# Nanobody designs against the bacterial ribonuclease P protein component

Target, ribonuclease P protein component: MSPAAGKPPVPGSRHTLPKSERIRRRSEFSALFESGRRIHTGSLTVILGRNPSGTRRLGLVVGRRVAKTAVRRNRMKRLLREFFRLNKHRLPASQDILIVARKDFSSMKCQDLCGELEKALAGRMKA

Starting nanobody, numbered sequentially along the chain: EVQLVESGGGLVQAGGSLGLSCSASGLVDDILLTGWYRQAPGKQREFVARISIVGNTKYADTVKGRFTISRDNAKNTVYLQMNSLKPEDTAVYYCSSLDMFLYTYWGQGTLVTVSS

Co-folded model of the target and the binder:
Amino acid sequence: MSPAAGKPPVPGSRHTLPKSERIRRRSEFSALFESGRRIHTGSLTVILGRNPSGTRRLGLVVGRRVAKTAVRRNRMKRLLREFFRLNKHRLPASQDILIVARKDFSSMKCQDLCGELEKALAGRMKA
Amino acid sequence: EVQLVESGGGLVQAGGSLGLSCSASGLVDDILLTGWYRQAPGKQREFVARISIVGNTKYADTVKGRFTISRDNAKNTVYLQMNSLKPEDTAVYYCSSLDMFLYTYWGQGTLVTVSS
Repeated sequence: MSPAAGKPPVPGSRHTLPKSERIRRRSEFSALFESGRRIHTGSLTVILGRNPSGTRRLGLVVGRRVAKTAVRRNRMKRLLREFFRLNKHRLPASQDILIVARKDFSSMKCQDLCGELEKALAGRMKA
Repeated sequence: EVQLVESGGGLVQAGGSLGLSCSASGLVDDILLTGWYRQAPGKQREFVARISIVGNTKYADTVKGRFTISRDNAKNTVYLQMNSLKPEDTAVYYCSSLDMFLYTYWGQGTLVTVSS
């Protein structure tokens, strides 16, 4: 998708996801933990599953044990939401992706985190 | 933090039945899976059964048809009904839970002895 010429993207307001793109219920998390395909990386555990809604959905788990301050946890969530927003079209339809933080990556550059996720999802996303 | 307390262990004759309970306390809303493992003397700990918060169950092949895992959400308690017990079922039975952050909690265990 080519952006319209002449104005930069507006940051911040485009980081939120609509309800239809979010995994929100405990029962949905439980189903993914029980039966989803798990991919472990240095910083993350990525869990993949199918959903009945026909959309691509993101779930995030960032606990206090990995990042002590809310500011750091929110930065981590923002980095992950941005990855999803920019790449969701490359995922199969009806795909749930749940990302569990295993380390504090709040200081990681976006390109390094994106690289880690690209490697983890190799062969599961379109080029 | 989550604490798990098992109860119900004891001595039972082969062919008999025994019910175990696992009561959870603390931050129980984060728990997604609870199950039972057992360890016989001199052997490695092995999976017995598990139940998710939506009620999906899984059993080890060695206990299918004899053991039933169930959950009472109001009491934050998971039960293991053990029927047709064999001497090979003798072990310390441990309750274990997995939370949404992928941390695992263990109880202290309860001894089940099945006499021939």

Every structure and binding outcome here is a computed prediction, not a measurement.

## Design 1

Replacing D to S at position 29 and M to L at position 100 is predicted to be neutral. The binder's position 29 keeps its hydrogen bond to target R26, which runs through the backbone. Position 100 shifts from target F29 to F33 and V61, apparently an even exchange of hydrophobic contacts. The starting nanobody remains the template.

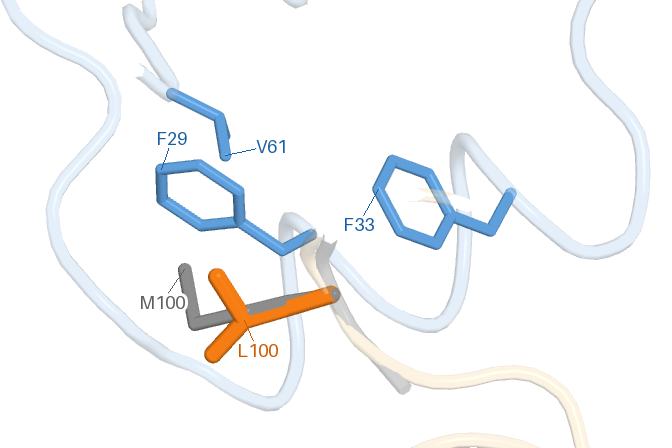
M to L at position 100 near target F29, F33 and V61, with the old side chain gray, the new one orange and target residues blue. Here and below, any dashes link polar atoms that lie close in one sampled model; the text follows the consensus of the predictions, so the two can differ.

## Design 2

With D to S at position 29 and N to H at position 56, the design ranks better and becomes the template. In CDR2, N56 only grazes target E34, whereas H56 rests against it and forms a hydrogen bond. Binder S29 preserves the backbone bond to target R26. The new polar contact is a plausible explanation, although neither replacement is tested alone.

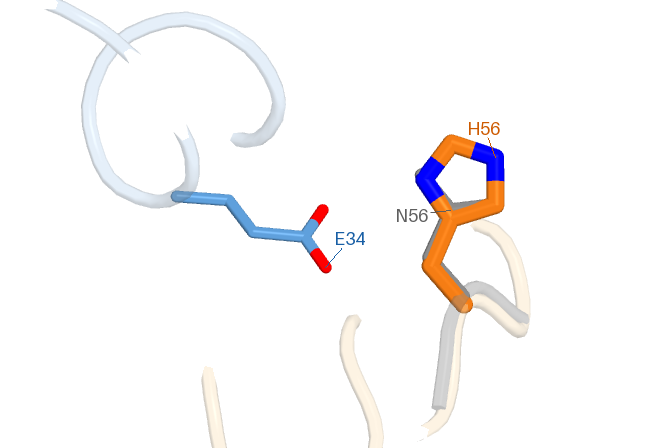
N to H at position 56, beside target E34.

## Design 3

Combining I to F at position 53 with L to W at position 102 ranks far worse. In the template, I53 lies against target R26 and S30, and L102 against target F33, T45, V100 and R102. Larger rings may crowd these sites, but the new complex cannot be modelled reliably.

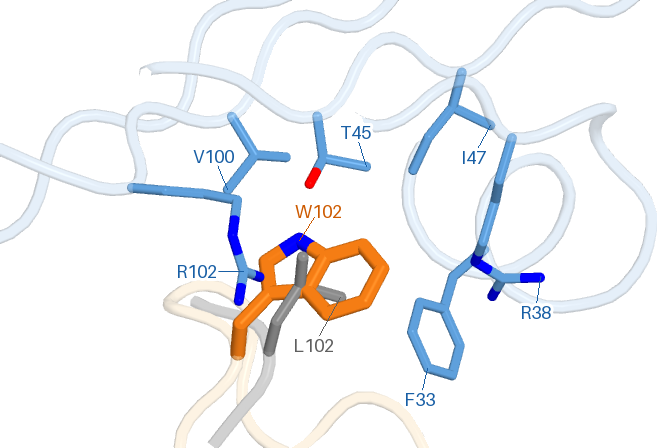
L to W at position 102, among target F33, T45, V100 and R102.

## Design 4

L to F at position 33 and L to M at position 102 are together predicted to stabilize the complex, and both enter the template. Binder L33 touches only target E34, while the phenyl ring also reaches target S30 and F33. The binder's flexible M102 retains target F33, T45 and V100 but loses R102, and its H56 stops packing against target E34. Broader coverage of the target helix may outweigh these losses.

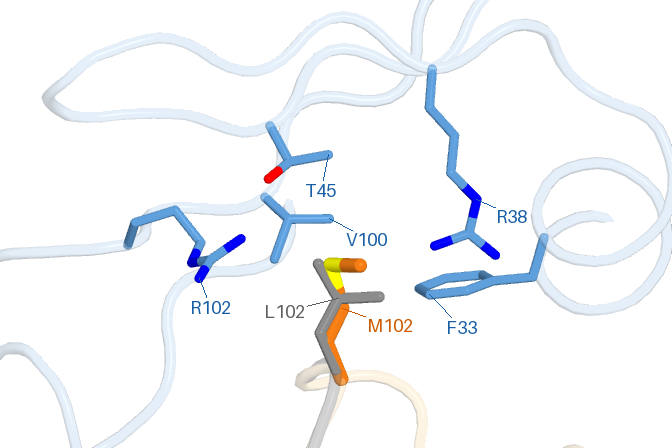
L to M at position 102, among target F33, T45, V100 and R102.

## Design 5

The pairing of I to L at position 53 and Y to F at position 103 ranks worse. Both keep their target partners, R26 and S30 for the leucine and R65 for the ring. Elsewhere, binder F33 loses target S30, and binder R50 loses its salt bridge to target E34. Even conservative replacements may therefore disturb other contacts.

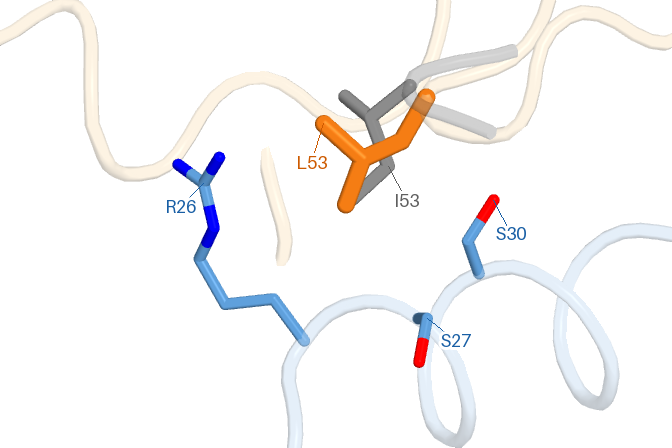
I to L at position 53, near target R26, S27 and S30.

## Design 6

L to F at position 98 is predicted to be beneficial and is carried forward. This CDR3 leucine scarcely reaches target F33, but phenylalanine packs against it. The longer, aromatic side chain probably fills a gap beside the target's ring.

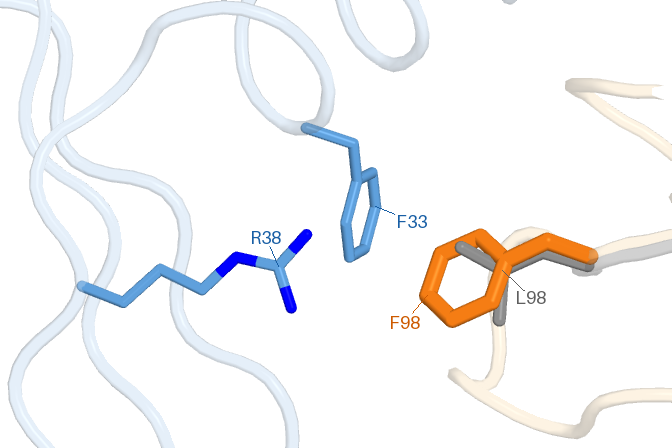
L to F at position 98, with target F33 and R38.

## Design 7

I to G at position 31 with Y to L at position 105 is predicted to destabilize the complex. Binder G31 keeps the backbone hydrogen bond to target R26. Target R65, however, loses both its faint contact with binder position 105 and its salt bridge with binder E1. These losses, or a CDR1 loop loosened by glycine, could be responsible.

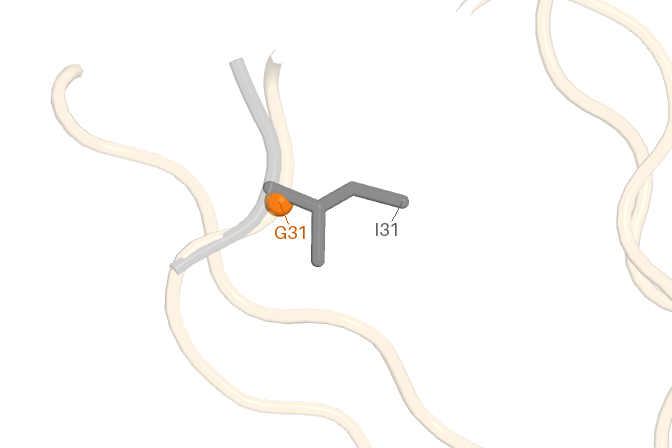
I to G at position 31, with no target residue near enough to show.

## Design 8

The design carrying F to I at position 101 and Y to W at position 103 ranks far worse. The template's F101 sits on target V61 and G63, and its Y103 on target R65. The reshaped CDR3 may fit poorly, but the binder's placement is too uncertain to assign new contacts.

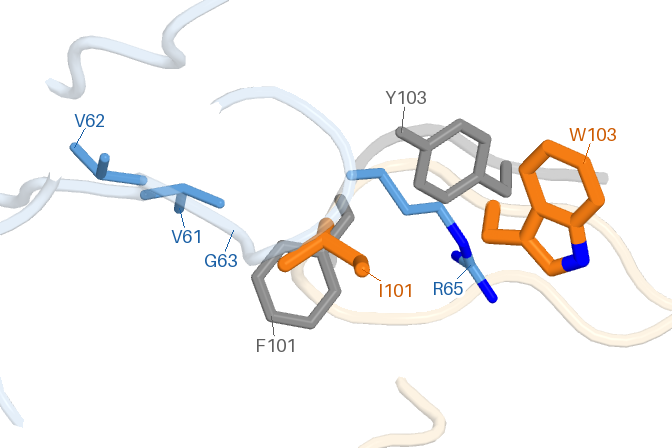
F to I at position 101 and Y to W at position 103, near target V61, G63 and R65.

## Design 9

M to I at position 100 leaves the ranking essentially unchanged. Isoleucine keeps methionine's contact with target F29 and adds V61 without evident benefit, suggesting that several aliphatic shapes suit this site. The template keeps M100.

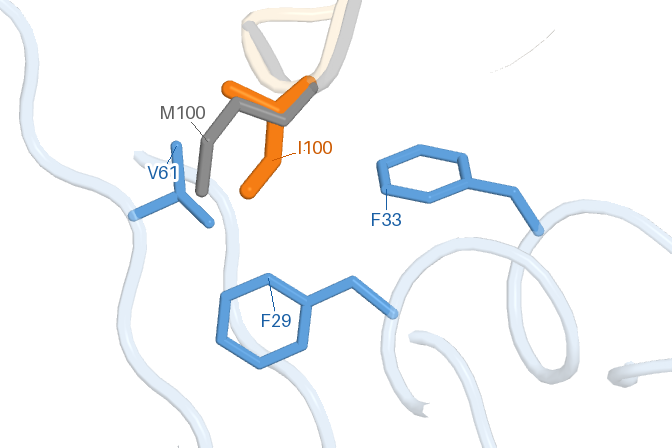
M to I at position 100, with target F29, F33 and V61.

## Design 10

F to Y at position 33 plus Y to T at position 103 is predicted to be strongly deleterious. The binder's residue 33 leaves target S30, F33 and E34 and merely brushes R38. Its residue 103 trades packing on target R65 for a hydrogen bond. A poorly accommodated hydroxyl at 33, the missing ring at 103, or both may explain the drop.

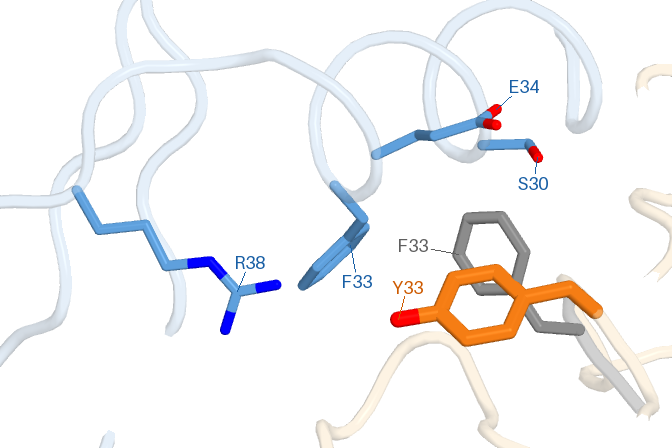
F to Y at position 33, near target S30, F33, E34 and R38.

## Design 11

V to T at position 28 is predicted to be neutral and is not adopted. Neither of these similarly shaped side chains touches the target consistently, which may be why the added hydroxyl matters little.

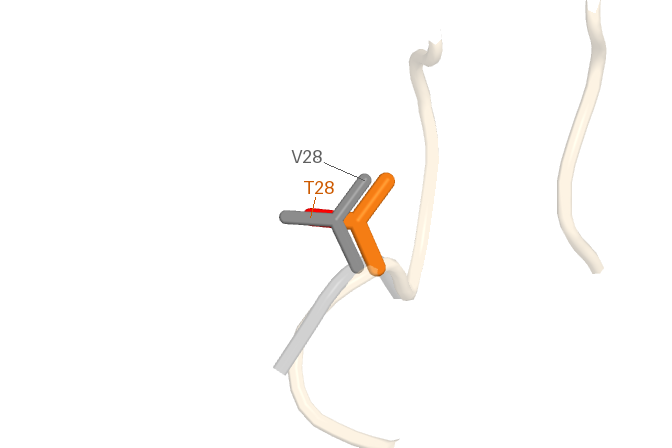
V to T at position 28, with no target residue in range.

## Design 12

V to T at position 28 together with F to H at position 101 ranks better, giving a new template. Binder T28 now lightly touches target R26. Binder H101 keeps target V61 but loses G63, and the salt bridge from binder E1 to target R65 disappears. Because T28 alone is neutral, histidine appears to make the difference, at least alongside threonine. The contacts do not explain why.

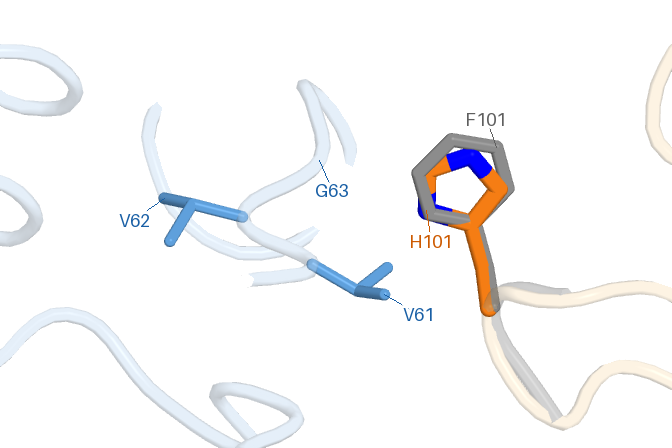
F to H at position 101, beside target V61, V62 and G63.

## Design 13

V to S at position 54 is predicted to be deleterious. Valine in CDR2 packs against target S27, which serine hardly reaches. The smaller, polar side chain probably offers too little surface to the helix.

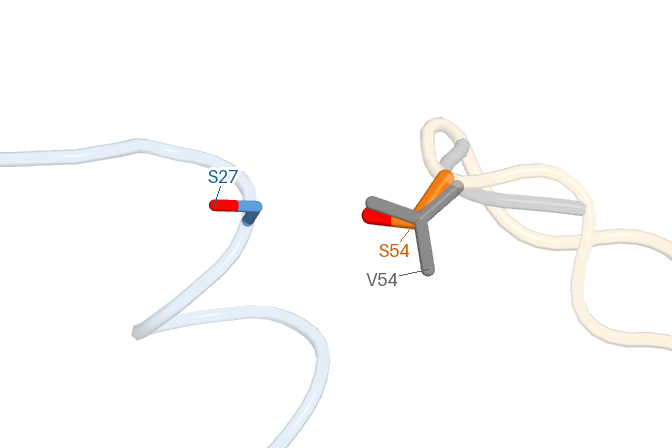
V to S at position 54, beside target S27.

## Design 14

I to Q at position 53 is predicted to destabilize the complex greatly. Isoleucine covers target R26 and S30, whereas glutamine finds no lasting partner. Binder L32 and V54 also lose target F29 and S27, respectively, and binder H56 loses its hydrogen bond to target E34. This suggests that I53 is a hydrophobic anchor that seats both CDR1 and CDR2.

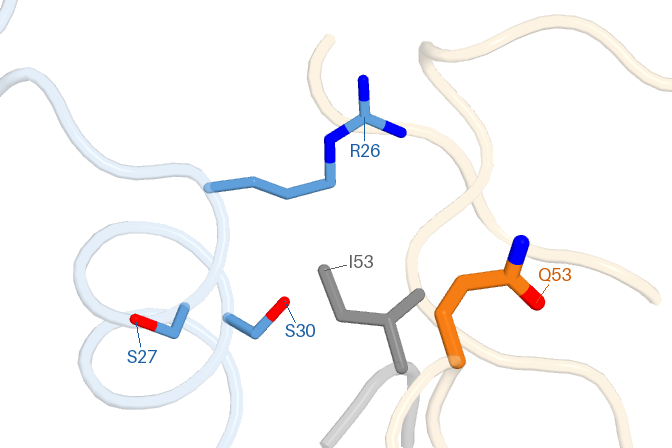
I to Q at position 53, near target R26, S27 and S30.

## Design 15

With D to G at position 30 and Y to L at position 103, the design ranks far worse. Binder position 30 still skims target R26, and position 103 still packs against target R65, so the contacts leave the drop unexplained. Glycine removes a negative charge and leucine a ring, either of which could matter beside arginine.

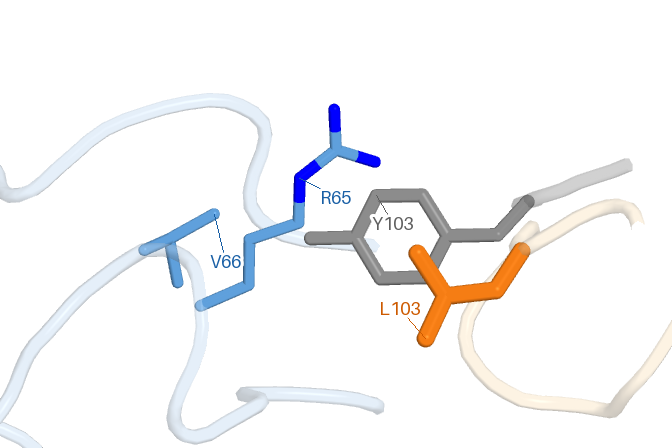
Y to L at position 103, with target R65 and V66.

## Design 16

F to Y at position 33 combined with S to F at position 52 is predicted to be strongly deleterious. Binder F52 packs against target E34, where serine only grazes S30 and E34, but binder Y33 gives up target F33 and E34. Binder L32 also loses target F29, and binder R50 its salt bridge to target E34. Tyrosine again seems to fit poorly, though the added bulk at 52 could contribute.

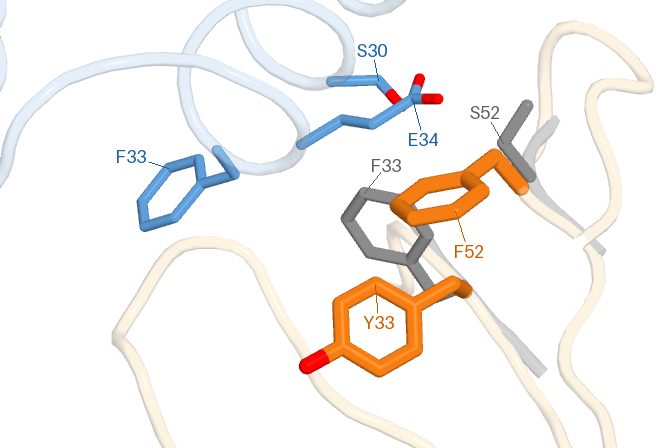
F to Y at position 33 and S to F at position 52, near target S30, F33 and E34.

## What the predictions favor

Design 12 is the best overall and ranks far better than the starting nanobody, with a confidently predicted interface. It carries the replacements T28, S29, F33, H56, F98, H101 and M102.

Final sequence: EVQLVESGGGLVQAGGSLGLSCSASGLTSDILFTGWYRQAPGKQREFVARISIVGHTKYADTVKGRFTISRDNAKNTVYLQMNSLKPEDTAVYYCSSFDMHMYTYWGQGTLVTVSS

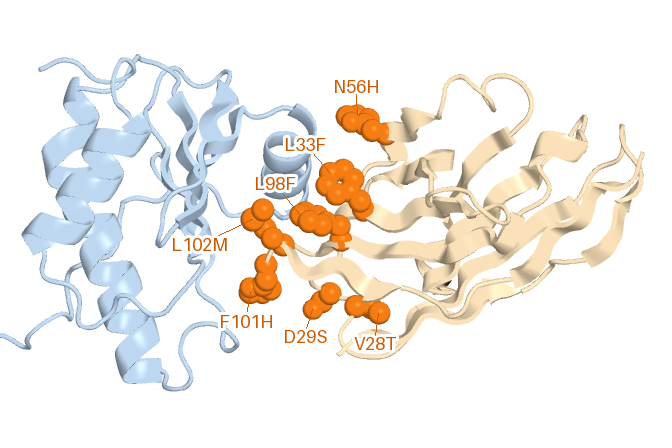
The whole final complex, with the target pale blue, the binder pale orange and side chains that differ from the start as orange spheres.

The predictions favor hydrophobic coverage of the target's helical surface from R26 to E34. Binder I53 and V54 supply branched aliphatic side chains at one end, while binder L32, F33 and F98 gather around target F33. Polar contacts complete this patch: binder R50 and H56 engage target E34, and binder S29 makes a backbone hydrogen bond to target R26.

In CDR3, the favored residues are an aliphatic side chain at 100, histidine at 101 against target V61, methionine at 102 reaching target F33, T45, V100 and R102, and tyrosine at 103 against target R65.

The clearest replacements to avoid in the binder are the polar glutamine at 53 and serine at 54. Tyrosine at 33, glycine at 30 or 31, bulky rings at 52, 53 or 102, and loss of Y103 also appear disfavored, though each is seen only alongside another replacement.